# Editing a minibinder against threonyl/alanyl tRNA synthetase SAD

The target is threonyl/alanyl tRNA synthetase SAD from Gammaproteobacteria.

Target sequence: MTEQAYFYHDDLEMGSEVVSCTEQDDQTFHVILSSTIFHPRGGGQASDQGMIGDSIMLGAFIDEQGFVHVTDRAIAVGPVKLSVDPTIRHLHSRYHSAGHLLAYVGEKYGLVGIKGSHLPNQARVVFQPTTSAIEVTKEQIQADLEKLILDNLPRKQKIEAKTRFVSWGDFPYSACGGTHVLSTQDIGKVNITKIKHKKGLLSVSYSIEEEKQQSLRTR

Starting binder: QVSIEEFFDEMEKFLKEVRRLAAEEGVSEEALDNVADPLFEVYSFLDEHRVPLSQEQFEEFEREMEEIFMRDFKNPRFRRMYEEFMRAVR

The predicted pose of the binder on its target:
């Protein structure tokens, strides 16, 4: 059983142990670790990427094998260093945290967030209207979300009975095993791109403006 | 039926190919969103439940995708892409 260390700290580097490494038909390798800081694909969040030793960690997932890390090269059983790509981690954390804030905004209008996708190209929160729901426009949601981000609310988290909980500011905790920004300002600029009504549900799509590329910084 | 990881990979490949051809054919962004929605609904189900779709669920997904393609994606090249994708994820 792999320990999911990213539940407990935000470190992007850590020592671990390779438990097994199994070559796949496509010449990638499935690596099991004793402990990991890599967030796997799941919970609406895309997988981290980075390095396990000298091998590129292409992605991670959990299935019947356990917590699998996909690598481009074989890695020997034993001690290893892990390194998460900070740019990818930050992007995914911004999207996931934005989804939580969007859920908070929905509650103001009597809308309960029931599922979310935080994938950068397909980010959305699906809301179930309550009996007290009122009509809401894209512009109203945009403005409310912007206020929460600018308020720079601090992240809070706790673990109870092996379940991780997250919130910002004074909002209620919710169960979430994903990665998140330390304060809402770190999300940056979010755009509400679409509101869609389907089968009695409200889907609110969003995107986050990209930060300038590092190659542009050399000017 | 394929794993969640195989479904995700096939879905991303399929959407990339559809978007590329849609740009050539002038297909609307709304049509593109419509084809993406049922794909991400299936992915979300697989992600949340960690079990394959039932036969009934898969047939419903297939019907929805078929309706979208018949309505909004008339070029025969889209049909071949769709059929190849559905075969790959079945």
């Amino acid at each position: 059983m792999t320990e999911q260390a990213y539940f407990y700290h935000d470190d992007l580097e850590m020592g671990s142990e390779v438990v097994s490494c199994t070559e796949q038909d496509d010449q990638t390798f499935h690596v099991i670790l004793s402990s990991t800081i890599f967030h796997p694909r799941g919970g609406g969040q895309a997988s981290d990427q980075g390095m396990i030793g000298d091998s590129i960690m292409l992605g991670a997932f959990i299935d019947e094998q356990g917590f699998v890390h996909v690598t481009d090269r074989a890695i020997a059983v034993g001690p290893v260093k892990l390194s998460v790509d900070p740019t990818i981690r930050h992007l995914h954390s911004r999207y996931h945290s934005a989804g939580h804030l969007l859920a908070y905004v929905g509650e103001k209008y009597g809308l309960v967030g029931i599922k979310g996708s935080h994938l950068p190209n397909q980010a959305r929160v699906v809301f179930q209207p309550t009996t007290s729901a009122i009509e809401v426009t894209k512009e109203q949601i945009q403005a409310d979300l912007e206020k929460l981000i600018l308020d720079n609310l601090p992240r809070k988290q706790k673990i109870e009975a092996k379940t991780r909980f997250v919130s910002w500011g004074d909002f209620p905790y919710s169960a979430c095993g994903g990665t998140h920004v330390l304060s809402t300002q770190d999300i940056g600029k979010v755009n509400i791109t679409k509101i869609k009504h389907k089968k009695g549900l409200l889907s609110v799509s969003y995107s986050i403006e990209e930060e300038k590329q590092q190659s542009l910084r050399t000017r | 039926q394929v794993s969640i990881e195989e479904f995700f990979d096939e879905m991303e490949k399929f959407l990339k190919e559809v978007r590329r051809l849609a740009a050539e054919e002038g297909v609307s962004e709304e049509a593109l969103d419509n084809v993406a929605d049922p794909l991400f609904e299936v992915y979300s189900f697989l992600d949340e439940h960690r079990v394959p779709l039932s036969q009934e669920q898969f047939e419903e997904f297939e019907r929805e995708m078929e309706e979208i393609f018949m309505r909004d994606f008339k070029n025969p090249r889209f049909r071949r892409m769709y059929e190849e994708f559905m075969r790959a994820v079945r």

All structures and binding changes here are computed predictions, unconfirmed by measurement.

## Arg19 to Phe, Phe40 to Tyr and Tyr43 to Lys

Problem: Do these binder edits give the target a stronger predicted partner than the starting design?

Solution: No, a far weaker one, with no reliable docking. Originally, Arg19 in helix 1 grazes target Gln122, while in helix 2 Phe40 makes no lasting contact and Tyr43 rests against target Arg41. Putting a positive lysine near that arginine may be unfavorable, but the edits cannot be judged separately.

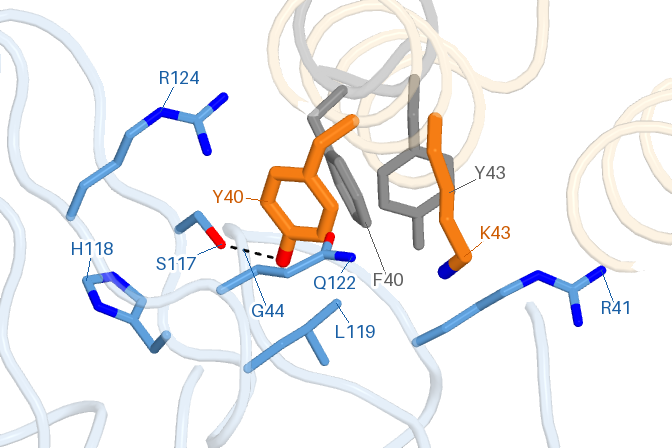
Phe40 to Tyr and Tyr43 to Lys near target Arg41, Ser117 and Gln122, with old side chains gray, new ones orange and target residues blue. Here and below, any dashes link polar atoms that lie close in one sampled model; the discussion ignores those that don't recur across predictions.

## Glu5 to Val

Problem: Is Glu5 to Val, in binder helix 1, likely to harm binding?

Solution: No, it is likely neutral. Glutamate forms a salt bridge with target Arg41 and leans on target Phe61. Valine keeps the Phe61 contact and hydrogen-bonds to Arg41 through its backbone, so the charge seems dispensable. The starting design stays.

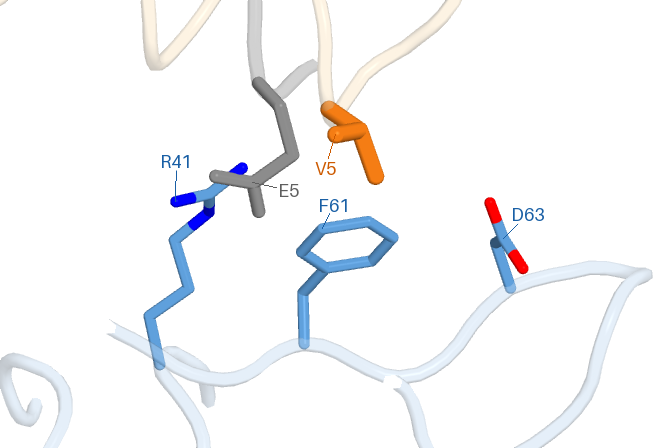
Glu5 to Val beside target Arg41 and Phe61.

## Glu5 to Ser, Ala36 to Ile and Glu64 to Met

Problem: After these edits, is the binder predicted to bind more or less avidly?

Solution: More avidly, it seems. Ser5 loses the salt bridge to target Arg41 but still touches target Phe61. In helix 2, Ile36 brushes target Gln122 and Arg124, where alanine brushed only Gln122. In helix 3, Met64 gives up a salt bridge to target Lys198.

The binder also shifts: its Leu15 meets target Gln122, its Arg19 hydrogen-bonds to the backbone of target Asn121, and its Asp33 settles against target Lys194. The new seating may explain the gain, though no single edit can be credited. All three carry forward in the best design so far.

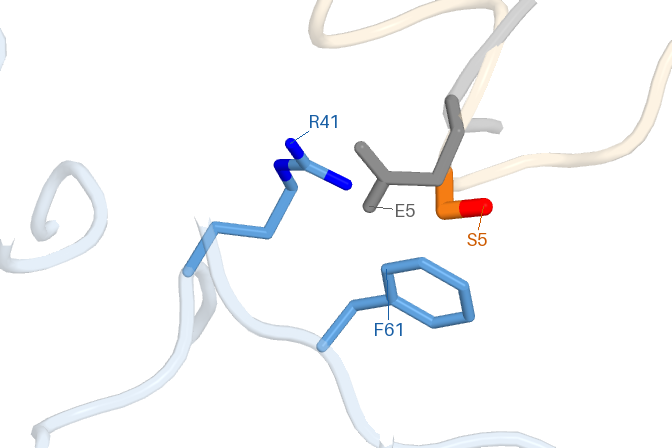
Glu5 to Ser beside target Arg41 and Phe61.

## Tyr43 to Leu

Problem: Tyr43 to Leu would impair predicted recognition of the target. True?

Solution: True, recognition is predicted to suffer. The binder's tyrosine now lies against target Gly44, Ser117 and Leu119 and hydrogen-bonds to the Gly44 backbone. Leucine holds none of these contacts, probably because it is shorter and lacks both ring and hydroxyl. Tyr43 stays.

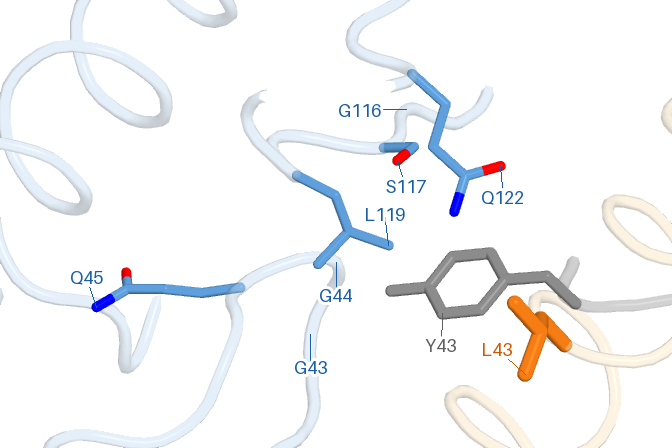
Tyr43 to Leu near target Gly44, Ser117 and Leu119.

## Leu15 to Arg

Problem: Does Leu15 to Arg make a stronger predicted partner than the best design so far?

Solution: No, a far weaker one, whose placement is uncertain. From binder helix 1, leucine nestles against target Gln122. A long, charged arginine may fit poorly there, so leucine remains.

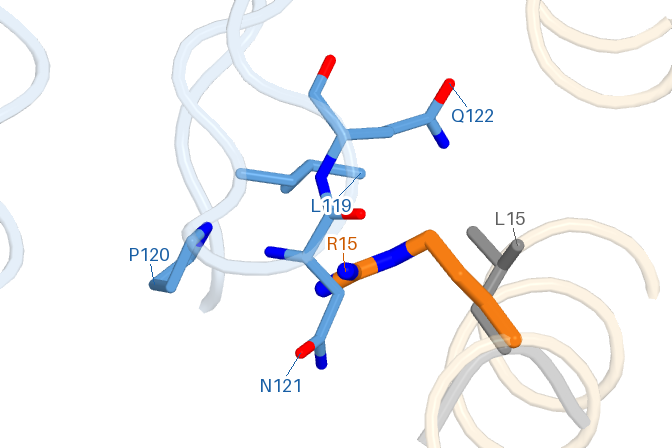
Leu15 to Arg, overlaid on the earlier pose, near target Leu119, Asn121 and Gln122.

## Arg50 to Glu

Problem: Is Arg50 to Glu, in a binder loop, likely to be harmful?

Solution: No, binding is predicted to stay about the same. Arginine only skims target Gly42 and Gly43, and glutamate makes no persistent contact. This position seems too peripheral for a charge reversal to matter, and the edit is not kept.

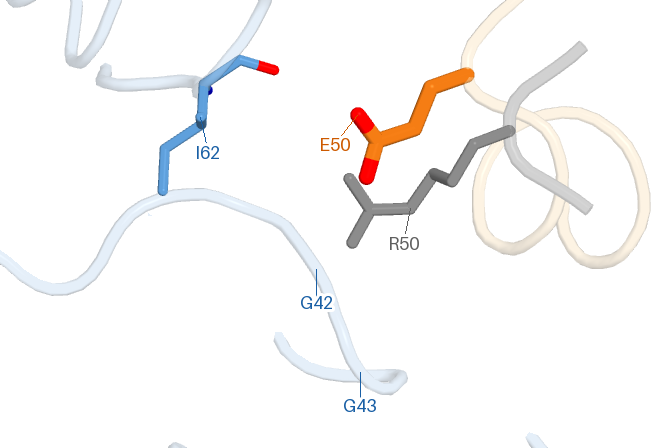
Arg50 to Glu near target Gly42 and Gly43.

## Asp47 to Arg

Problem: After Asp47 to Arg, is modelled binding more or less avid?

Solution: Far less avid, it seems, and no dependable complex emerges. From binder helix 2, aspartate touches target Gly43 and hydrogen-bonds to the backbone of Gly43 and Gly44. Backbone NH groups in glycine-rich loops often cradle a carboxylate, a role that bulky, positive arginine presumably cannot fill. The edit is dropped.

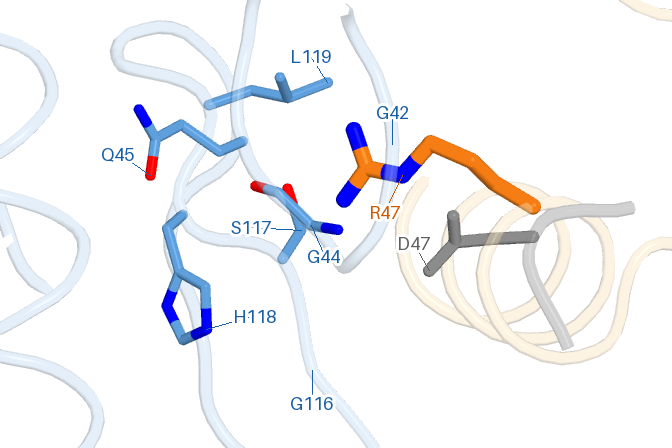
Asp47 to Arg, overlaid on the earlier pose, near target Gly42, Gly44 and Gln45.

## Asp37 to Met

Problem: Asp37 to Met would impair modelled recognition. True?

Solution: True, the predicted loss is large, and the binder finds no convincing position. Asp37, in binder helix 2, forms salt bridges with target Arg124, Lys196 and Lys198. Uncharged methionine would leave this positive cluster without its partner, so it is not adopted.

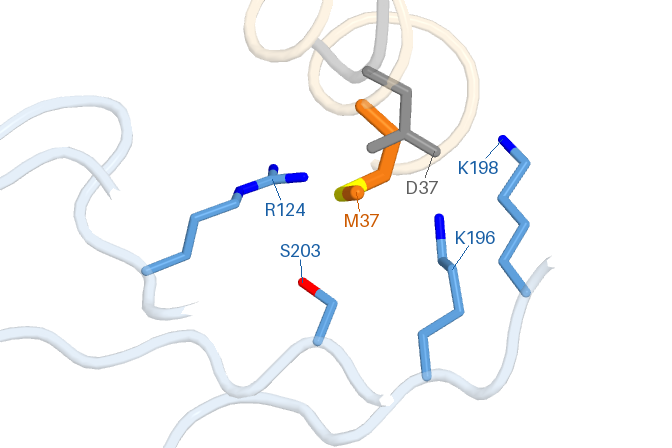
Asp37 to Met, overlaid on the earlier pose, near target Arg124, Lys196 and Lys198.

## Asp37 to Ser

Problem: Does Asp37 to Ser give the target a stronger predicted partner?

Solution: No, a much weaker one, again without reliable docking. Serine is small and polar but cannot form aspartate's salt bridges. Since both serine and methionine fare badly, the missing negative charge is the likeliest cause. Asp37 stays.

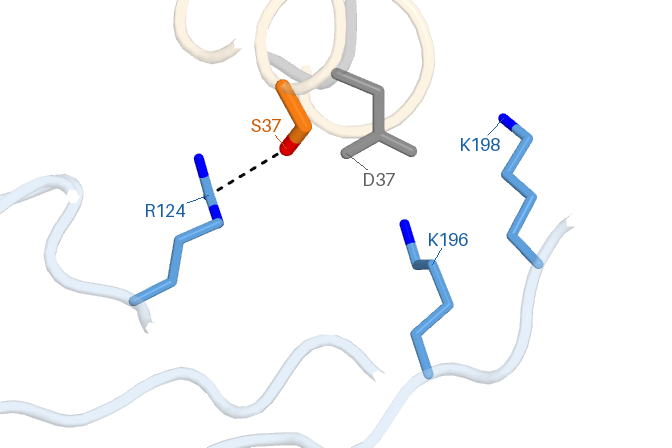
Asp37 to Ser beside target Arg124, Lys196 and Lys198.

## Phe40 to Glu

Problem: Is Phe40 to Glu likely to harm binding?

Solution: Yes, it is likely very harmful, leaving the binder's placement unresolved. In the best design so far, the ring covers target Lys115, Gly116, Ser117, Arg124 and Val126, all on strands. Despite the positive neighbors, this patch appears to favor a broad nonpolar surface over an acid. The edit is discarded.

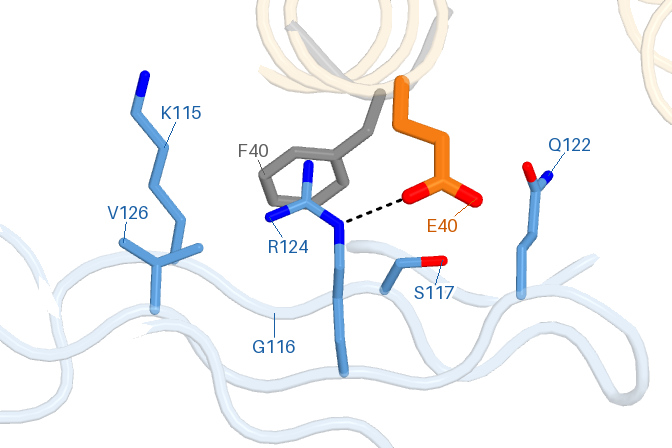
Phe40 to Glu against target Lys115, Gly116, Ser117, Arg124 and Val126.

## Lys16 to His

Problem: After Lys16 to His, is predicted binding more or less avid?

Solution: Apparently neither; it looks unchanged. Lysine, in binder helix 1, makes only glancing contact with target Asn121, and histidine has no stable partner. Little seems to depend on this position, and lysine is retained.

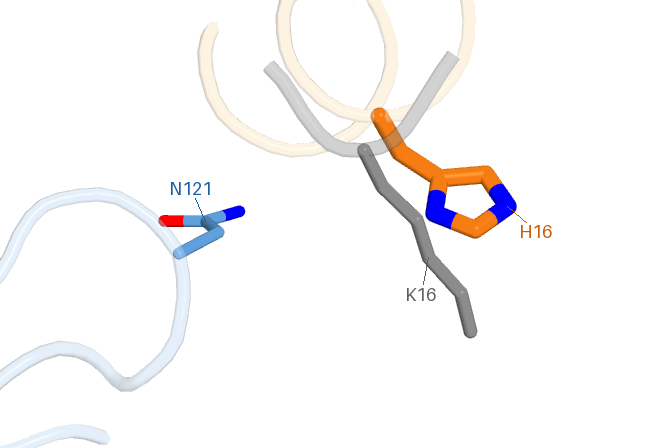
Lys16 to His near target Asn121.

## Phe40 to Ala

Problem: Phe40 to Ala would impair predicted recognition. True?

Solution: True, the predicted impairment is severe, with no trustworthy bound arrangement. Alanine is nonpolar but probably too small to cover the target strands as phenylalanine does. Together with the glutamate variant, this suggests that the ring's broad contact matters. Phe40 stays.

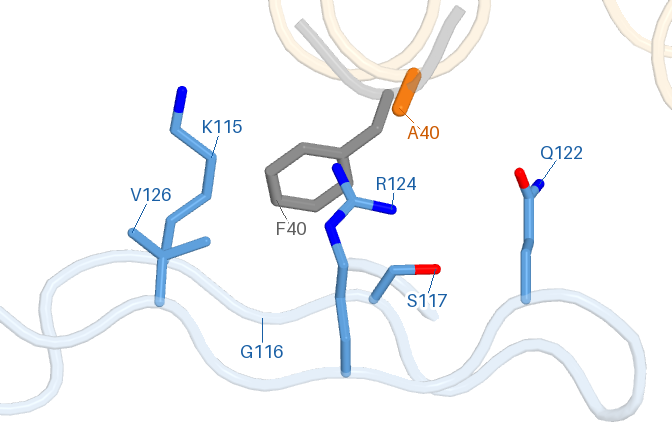
Phe40 to Ala against target Lys115, Gly116, Ser117, Arg124 and Val126.

## Ser5 to Asn, Tyr43 to Gln and Asp47 to Leu

Problem: Do these edits yield a stronger predicted partner than the best design so far?

Solution: No, a weaker one. Asn5 keeps the contact with target Phe61 and hydrogen-bonds to target Arg41. Gln43 trades tyrosine's contacts for a hydrogen bond to target Gln122. Leu47 touches target Arg41, Gly42 and Gly44 but lacks aspartate's hydrogen bonds, and binder Asp33 no longer rests against target Lys194. Losses along the glycine loop may outweigh the gains, though no edit is isolated. None carries forward.

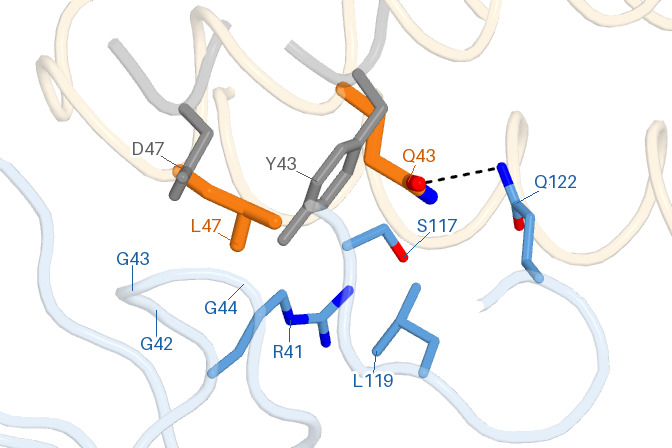
Tyr43 to Gln and Asp47 to Leu near target Arg41, Gly44, Ser117 and Gln122.

## Ser5 to Gln, Asp37 to Thr and Asp47 to Glu

Problem: Are these edits together likely to harm binding?

Solution: Yes, they are likely very harmful, and the model cannot place the binder reliably. Beforehand, Ser5 touches target Phe61, Asp47 holds the target's glycine loop, and Asp37 pairs with its positive cluster. Uncharged Thr37 is the main suspect, given the methionine and serine results, but this variant cannot separate the edits. The set is dropped.

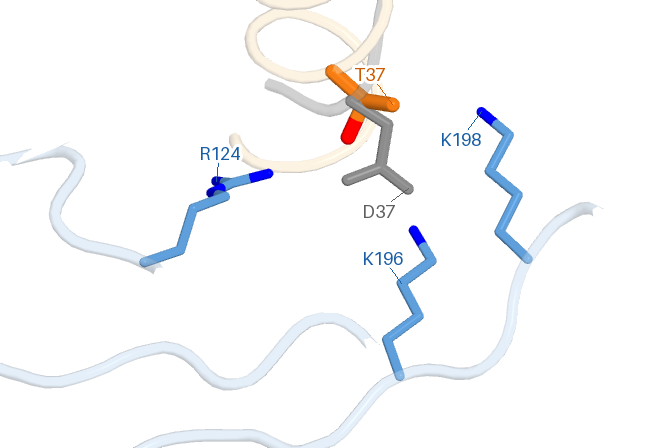
Asp37 to Thr beside target Arg124, Lys196 and Lys198.

## Asp47 to Glu

Problem: After Asp47 to Glu alone, is modelled binding more or less avid?

Solution: More avid, it seems. Glutamate keeps the charge and adds reach, yet it only brushes target Gly42, Gly43 and Gly44, where aspartate made hydrogen bonds. Binder Tyr43 also stops leaning on Gly44. These contacts do not explain the gain. Glu47 joins the best design so far.

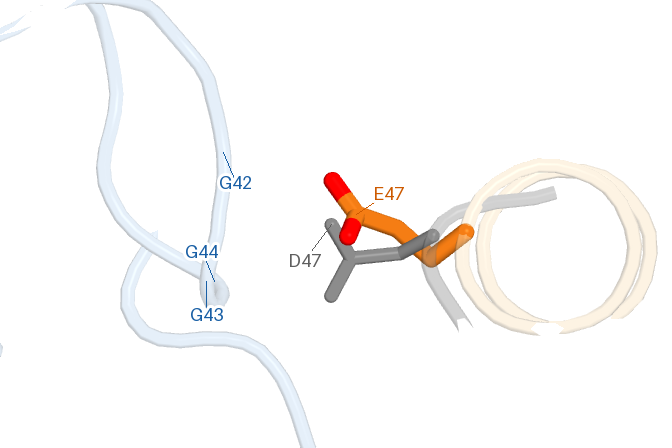
Asp47 to Glu beside target Gly42, Gly43 and Gly44.

## Ser5 to Gln

Problem: Ser5 to Gln would impair predicted recognition. True?

Solution: Not true; recognition is predicted to improve greatly. In the Glu47 design, serine touches target Phe61 and hydrogen-bonds to target Arg41 through both side chain and backbone. Glutamine keeps the Phe61 contact and a side-chain bond to Arg41, while binder Glu12 gains a salt bridge to that arginine. The longer side chain may help position Arg41 for this pairing.

Gln5 is kept. With Gln5 and Glu47 favorable together, Thr37 looks responsible for the earlier combined loss.

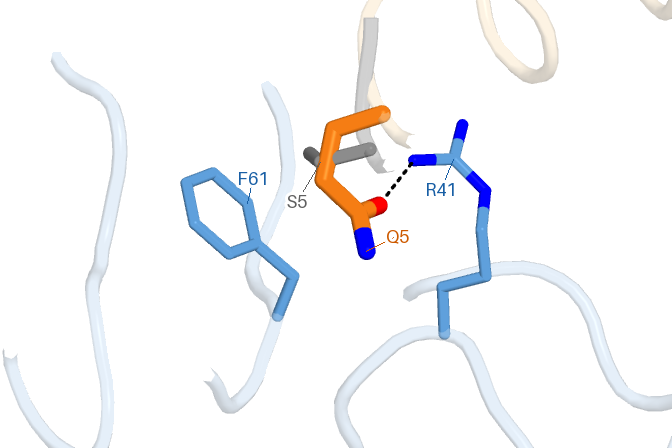
Ser5 to Gln beside target Arg41 and Phe61.

## The final design and what the target favors

The best design overall carries Glu5 to Gln, Ala36 to Ile, Asp47 to Glu and Glu64 to Met. It is predicted to bind far better than the start, with a confidently modelled interface.

Final binder: QVSIQEFFDEMEKFLKEVRRLAAEEGVSEEALDNVIDPLFEVYSFLEEHRVPLSQEQFEEFERMMEEIFMRDFKNPRFRRMYEEFMRAVR

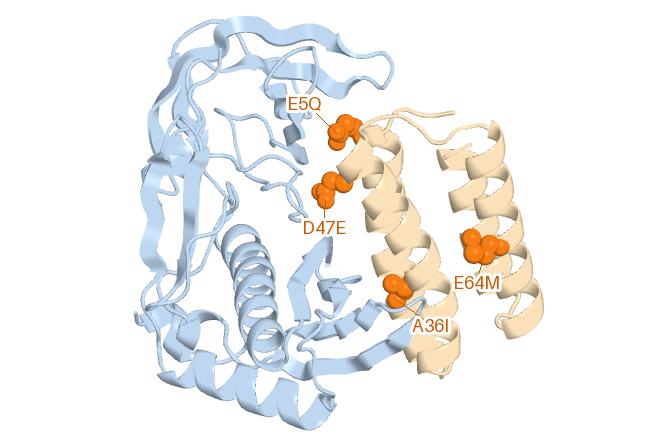
The final complex, with the target pale blue, the binder pale orange and side chains that differ from the start as orange spheres.

On binder helix 2, the predictions favor Asp37 against target Arg124 and Lys196, Phe40 across the target strands, and Tyr43 against target Ser117 and Leu119. Position 47 favors an acid, preferably glutamate, which in the final model hydrogen-bonds to the backbone of target Gly43 and Gly44. Binder Asp33 and Glu41 add salt bridges to target Lys194 and Lys115, respectively.

On helix 1, they favor Gln5 beside target Arg41 and Phe61, with binder Phe8, Asp9 and Glu12 also engaging Arg41, and nonpolar Leu15 against target Gln122. Binder positions 16 and 50 look tolerant.

The predictions argue against removing the binder's charge at position 37, losing its rings at 40 or 43, or placing arginine at 15 or 47.